Target, the bacterial UPF0102 protein GCM10007966_14210: MSQQIGFAAEEEAKEHLISQGLKLIETNYRSKLGEIDLIMRDKDYLVFIEVRARASKAYGGALASVNYQKQQKLIKTALFYLMQKKIHHNLPIRFDVVSLEGKPYQINWIKNAFGVGL

Starting binder, a nanobody: QWQLVESGGGLVQAGGSLRLSCTASGFTIDDPYMGWYRQTAGNEREWVAWILTESITNYADSVKGRFTISRDNAKNTVYLQMNSLKPEDTAVYYCAALVLDLRAGAAQTYWGQGTPVTVSS

The site on the target combines a helical face (I75, L79, F80, M83), a loop carrying H88 and N90, and a strand running from L91 to F95, with L33 and F114 also taking part. Numbering is sequential along each chain and follows no antibody scheme. All structures and outcomes here are computed, and none is measured in an assay. Each step is compared with the parent, the best design up to that point.

## Step 1: L100→D

In the binder's CDR3, L100 rests against target I75, L79, I93 and F95. How does the L100→D variant stack up against the parent on predicted binding?

Prediction: Far behind it. The model cannot place this binder with confidence, so there are no new contacts to interpret. Burying a negative charge among hydrophobic side chains is the likely cost.

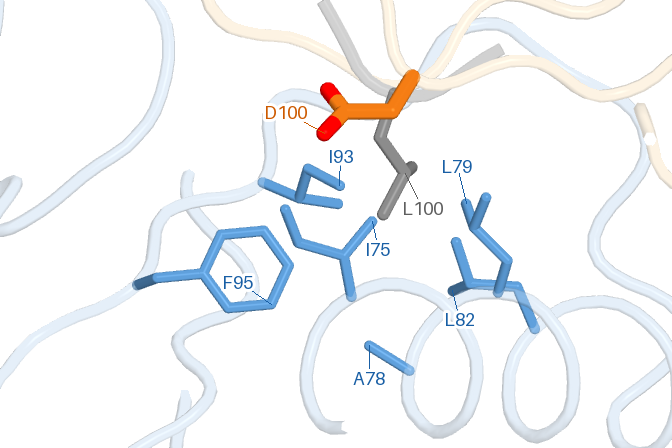
L100→D among target I75, L79, I93 and F95, with the old side chain gray, the new one orange and the target's residues blue. The close-ups each come from a single predicted structure, whose polar contacts are dashed; the text goes by what most predictions agree on, which may be fewer bonds.

## Step 2: L100→I

Take the same leucine, with the same hydrophobic neighbours. True or false: with L100→I, the binder is expected to bind less well than the parent.

Prediction: False; it binds better, and becomes the parent. I100 keeps leucine's contacts and adds target A78. Binder L52 gains target F80, while binder Y33 loses target L79 and F80, and binder Y37 loses its hydrogen bond to target H88. Isoleucine's earlier branch may fit this pocket better.

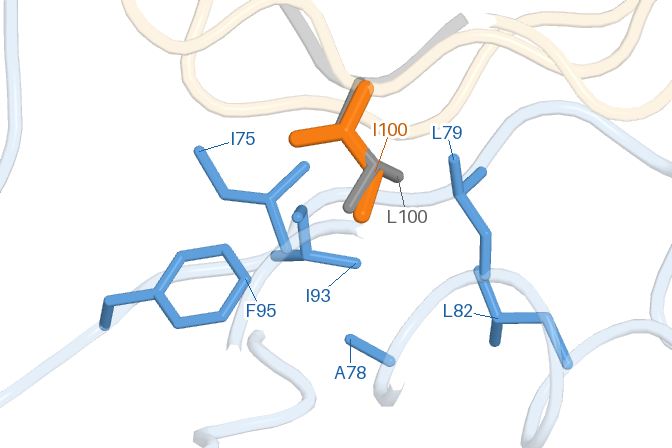
L100→I among target I75, A78, L79, I93 and F95.

## Step 3: L102→Q

Binder L102, also in CDR3, lies against target I75, F95 and F114. Say we introduce L102→Q. Gain, loss, or no real change in modelled binding?

Prediction: A large loss. Q102 keeps target I75 and reaches V116 but leaves both phenylalanines, while binder W111 gains target H88. A polar amide is probably a poor partner for this aromatic patch.

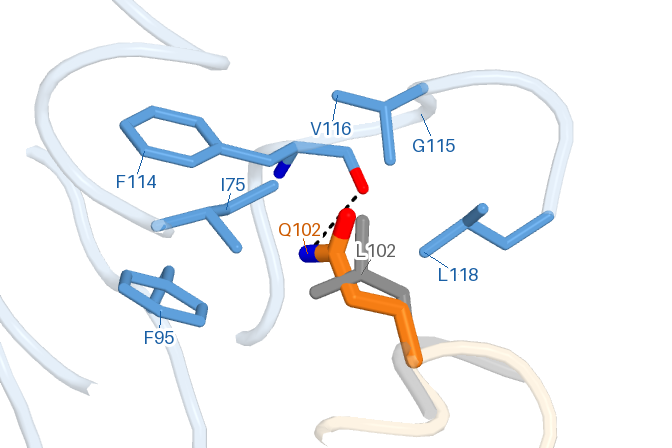
L102→Q beside target I75, F95, F114 and V116.

## Step 4: L102→H

L102→H puts a polar ring where leucine meets target I75, F95 and F114. How does its predicted binding compare with the parent's?

Prediction: Behind it. H102 retains only target I75, although binder Y33 regains target L79. Histidine's ring apparently cannot replace leucine's hydrophobic contact with the phenylalanines.

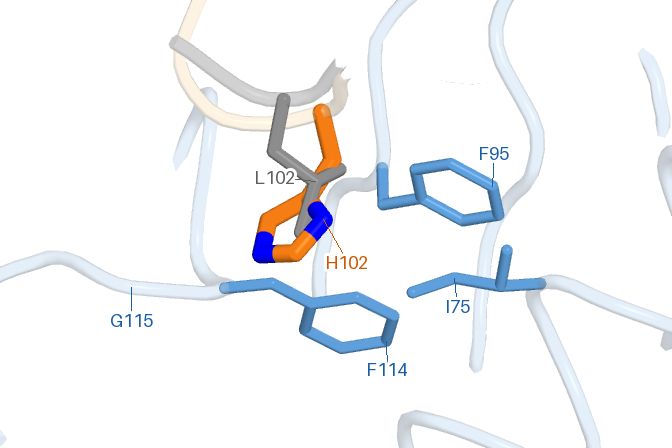
L102→H beside target I75, F95 and F114.

## Step 5: D30→W

In the binder's CDR1, D30 only grazes target K76. True or false: D30→W weakens predicted binding.

Prediction: False; it binds about as well, and the parent stays. W30 finds no lasting partner, though binder Y33 regains target F80. A large side chain presumably adds little without a surface to lie on.

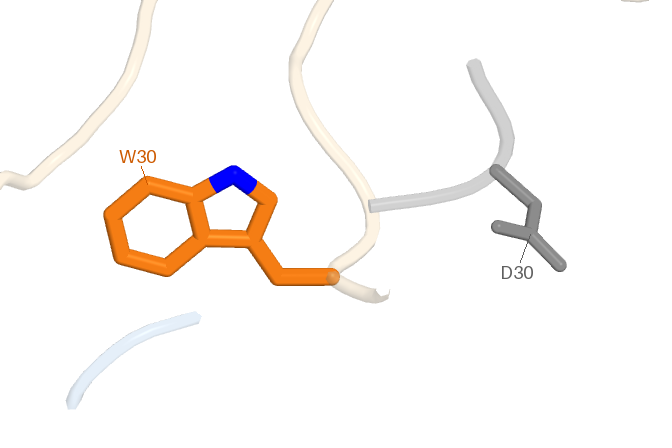
D30→W, with the old binder laid onto the new pose and no target residue close enough to draw.

## Step 6: G105→A and A106→Y

In CDR3, binder G105 forms a backbone hydrogen bond with target I93, and binder A106 brushes target L91, P92 and I93. Say we make both G105→A and A106→Y. Gain, loss, or no real change in computed binding?

Prediction: A gain, and both are carried forward. A105 keeps the backbone bond and Y106 lies along target N90, L91 and P92, while binder I100 loses target I75 and A78. Alanine may steady the backbone and tyrosine may cover more of the strand, but this step cannot separate their effects.

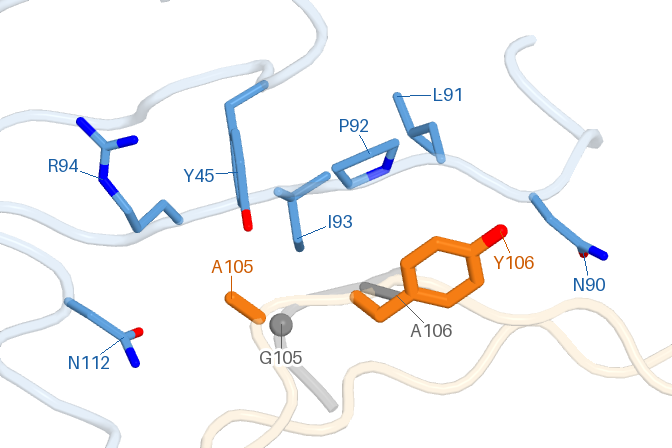
G105→A and A106→Y along target N90, L91, P92 and I93.

## Step 7: R103→S and A105→I

Binder R103 in CDR3 skims target N112 and G115, and binder A105 bonds to the backbone of target I93. Where does a variant with R103→S and A105→I stand against the parent in predicted binding?

Prediction: Far behind it. S103 grazes target V116. I105 keeps the backbone bond and meets target Y45, R94 and N112, while binder D31 gains a salt bridge to target K76. Crowding at 105 is plausible, though this pair alone cannot show which substitution is responsible.

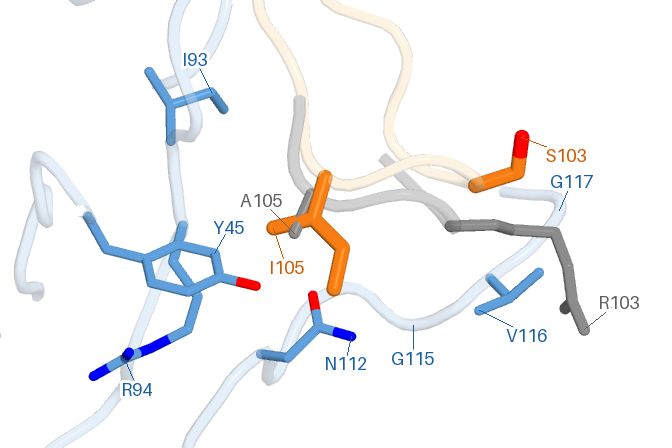
R103→S and A105→I near target Y45, I93, R94, N112 and V116.

## Step 8: A105→V

Binder A105 holds target I93 through its backbone. True or false: with A105→V, modelled binding falls below the parent's.

Prediction: True, and by a wide margin. V105 preserves the bond and touches target Y45 and N112, while binder L52 loses target F80. Added contacts need not be favorable: a branched side chain may strain the pairing with the target strand.

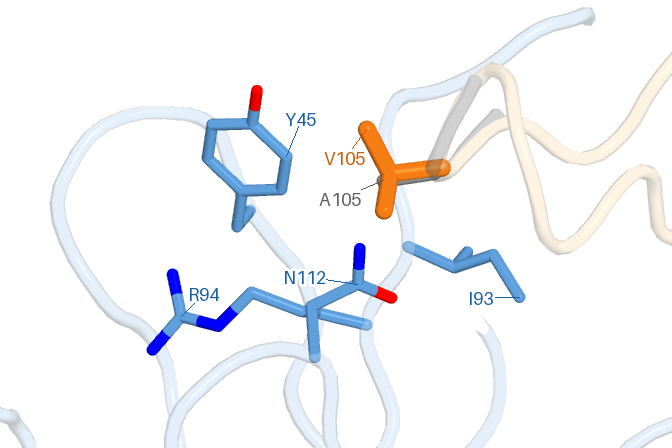
A105→V near target Y45, I93, R94 and N112.

## Step 9: L52→I

In the binder's CDR2, L52 leans on target F80. Suppose we make L52→I. Does predicted binding rise, fall or hold?

Prediction: No real change, so leucine stays. I52 contacts target L33 instead, and one hydrophobic contact seems to be worth about as much as the other.

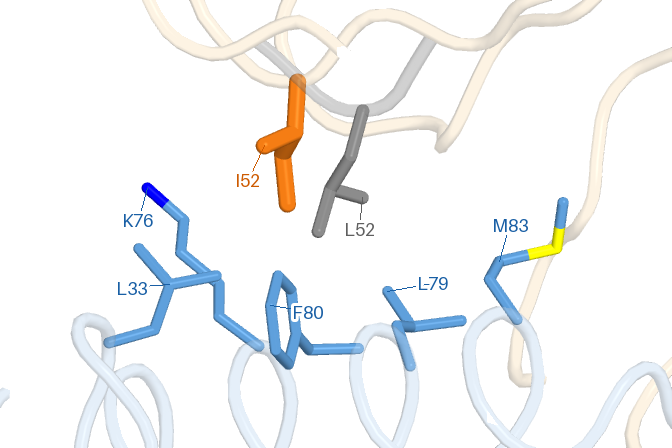
L52→I near target L33, L79 and F80.

## Step 10: R103→Y

Binder R103 makes only glancing contact with target N112 and G115. How does R103→Y measure up to the parent in computed binding?

Prediction: Roughly level, and it is not kept. Y103 settles against target G115. Trading a charge for a ring with so little effect suggests a peripheral position.

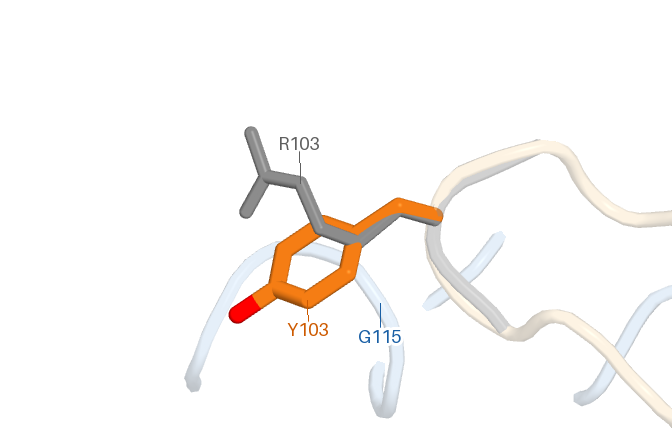
R103→Y beside target G115.

## Step 11: Y106→L

Binder Y106 covers target N90, L91 and P92. True or false: Y106→L is expected to loosen binding.

Prediction: False; it binds about as well, and the parent stands. L106 keeps only target L91, so the ring's wider coverage appears dispensable.

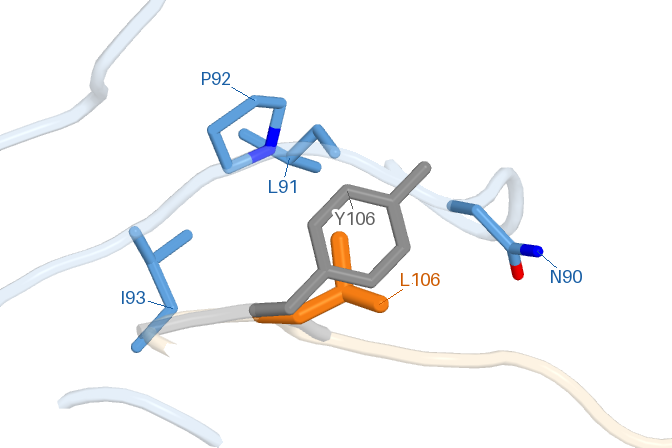
Y106→L beside target N90, L91 and P92.

## Step 12: A105→I

Return to binder A105 and its backbone bond with target I93. Say we introduce A105→I alone. Gain, loss, or no real change in predicted binding?

Prediction: A large loss. I105 again keeps the bond and meets target Y45, R94 and N112. This substitution is enough to produce a drop like that in step 7, without R103→S. Together with valine, it suggests there is little room for a branched side chain here.

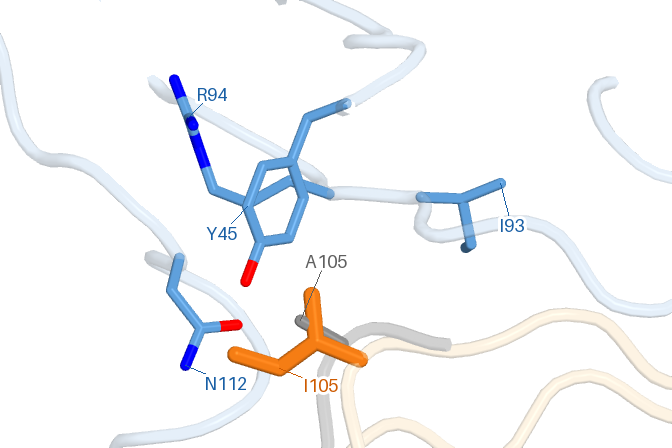
A105→I near target Y45, I93, R94 and N112.

## Step 13: D31→N

Binder D31 in CDR1 just reaches target L79. How does D31→N fare against the parent in modelled binding?

Prediction: Roughly level, so aspartate stays. N31 brushes target K76, and binder L52 loses target F80. The charge at 31 seems to contribute little.

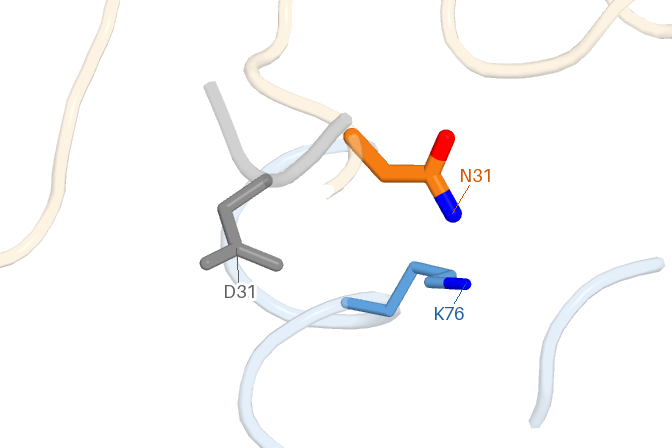
D31→N beside target K76.

## Step 14: Y33→L

Binder Y33 in CDR1 sits against target M83. True or false: with Y33→L, predicted binding no longer matches up to the parent's.

Prediction: False; it binds far better, and becomes the parent. Binder L33 still touches target M83. Around it, binder D30 gains a salt bridge to target K76, binder W50 meets target H88, and binder I56 meets target M83. Target H88 loses its packing with binder Y37 and its backbone's hydrogen bond with binder T109. The smaller side chain may let CDR1 and CDR2 settle more snugly on the helix.

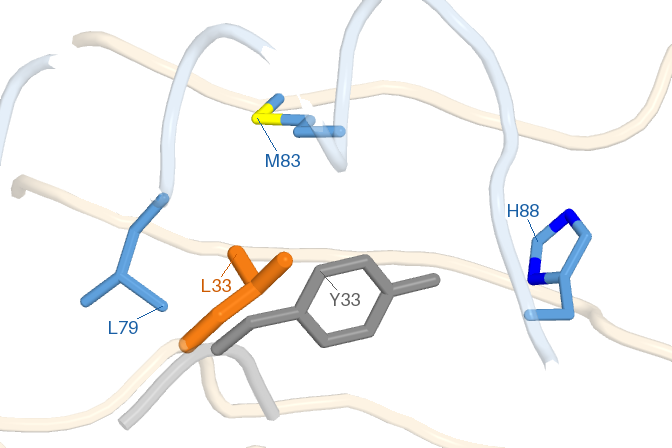
Y33→L near target L79, M83 and H88.

## Step 15: L102→N

Binder L102 still contacts target I75, F95 and F114. Suppose we make L102→N. Gain, loss, or no real change in expected binding?

Prediction: A loss. N102 only skims those residues and target N112 and G115, while binder I100 regains target A78. As with glutamine and histidine, lost hydrophobic packing is the likely cause.

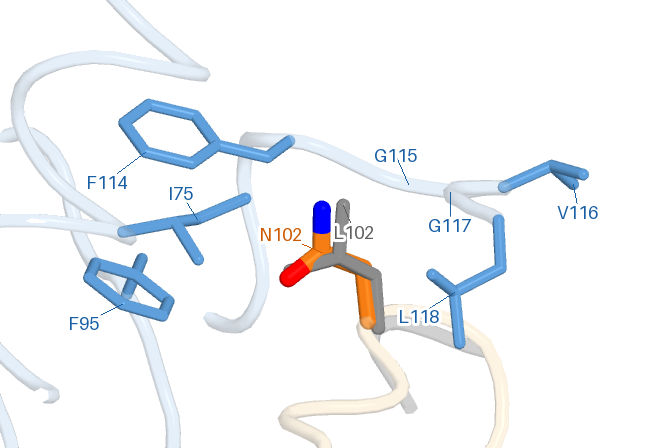
L102→N beside target I75, F95, F114 and G115.

## Step 16: N58→H

Binder N58 in CDR2 rests on target M83. How does N58→H stack up against the parent on predicted binding?

Prediction: Roughly level, and it is not kept. H58 makes the same contact, which either side chain can apparently supply. The salt bridge from binder D30 to target K76 disappears, suggesting that it is not essential.

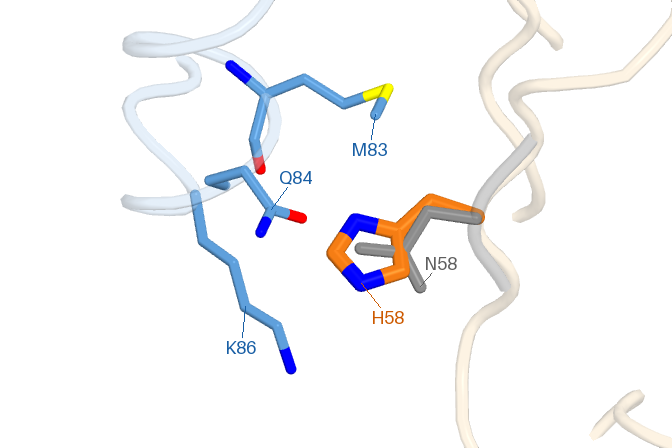
N58→H near target M83, Q84 and K86.

## Step 17: Y106→I and A107→L

Binder Y106 covers target N90, L91 and P92. Its CDR3 neighbour A107 touches target I93 and forms a backbone hydrogen bond with target L91. True or false: Y106→I with A107→L lowers computed binding.

Prediction: False; it binds about as well, and the parent stays. I106 only brushes the strand, while L107 keeps alanine's interactions and adds packing against target L82 and L91. At target H88, binder Y37 trades a hydrogen bond for packing, binder L98 gains contact and binder W47 loses it. The substitutions may offset each other, or each may matter little.

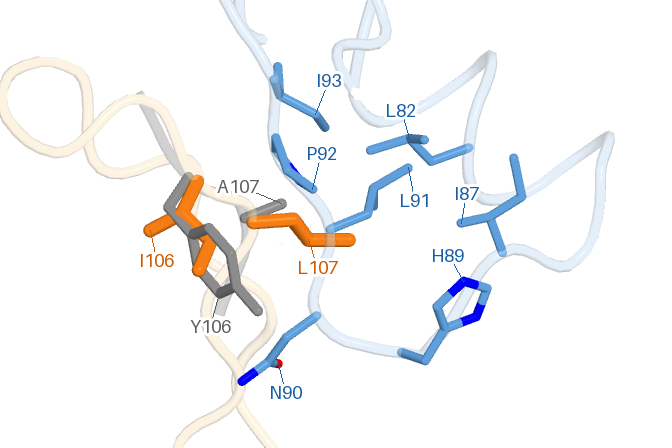
Y106→I and A107→L near target L82, N90, L91, P92 and I93.

## Step 18: I100→Y

Binder I100 nestles among target L79, I93 and F95. Say we introduce I100→Y. Gain, loss, or no real change in predicted binding?

Prediction: A large loss. Y100 keeps those contacts and adds target I75, while binder L98 gains target L79 and binder L102 gains target G115. However, binder D30 loses its salt bridge to target K76, and binder W50 and L52 lose target H88 and L79, respectively. Tyrosine is probably too bulky for the pocket and shifts the neighbouring loops.

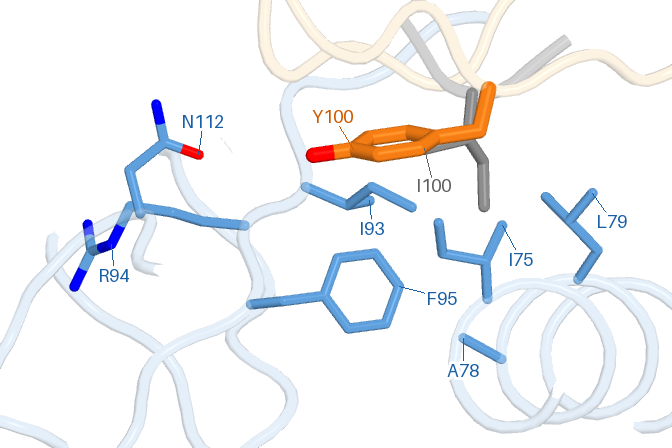
I100→Y among target I75, L79, I93 and F95.

## What this target wants

The highest-ranked design is the step 14 variant, carrying Y33→L, L100→I, G105→A and A106→Y. It is predicted to bind far better than the start, and its interface is modelled with confidence.

Its sequence: QWQLVESGGGLVQAGGSLRLSCTASGFTIDDPLMGWYRQTAGNEREWVAWILTESITNYADSVKGRFTISRDNAKNTVYLQMNSLKPEDTAVYYCAALVIDLRAAYAQTYWGQGTPVTVSS

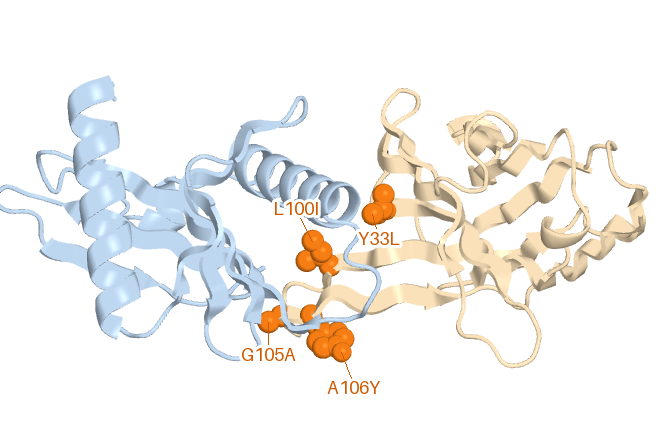
The whole final complex, target pale blue and binder pale orange, with side chains that differ from the start as orange spheres.

The predictions favor medium-sized aliphatic side chains at binder positions 100 and 102: isoleucine against target L79, I93 and F95, and leucine against target I75, F95 and F114. Binder positions 105 and 107 pair with the target strand through their backbones, and 105 does best when small. On the helical face, leucine is strongly favored over tyrosine at binder position 33, where it joins binder W50 and I56 around target M83.

Binder positions 30, 31, 52, 58 and 106 tolerate the single substitutions tried, as does 103 with tyrosine. The changes to avoid, according to the predictions, are a negative charge or bulky ring at binder position 100, a polar side chain at 102, and a branched one at 105, even where the new residue touches more of the target.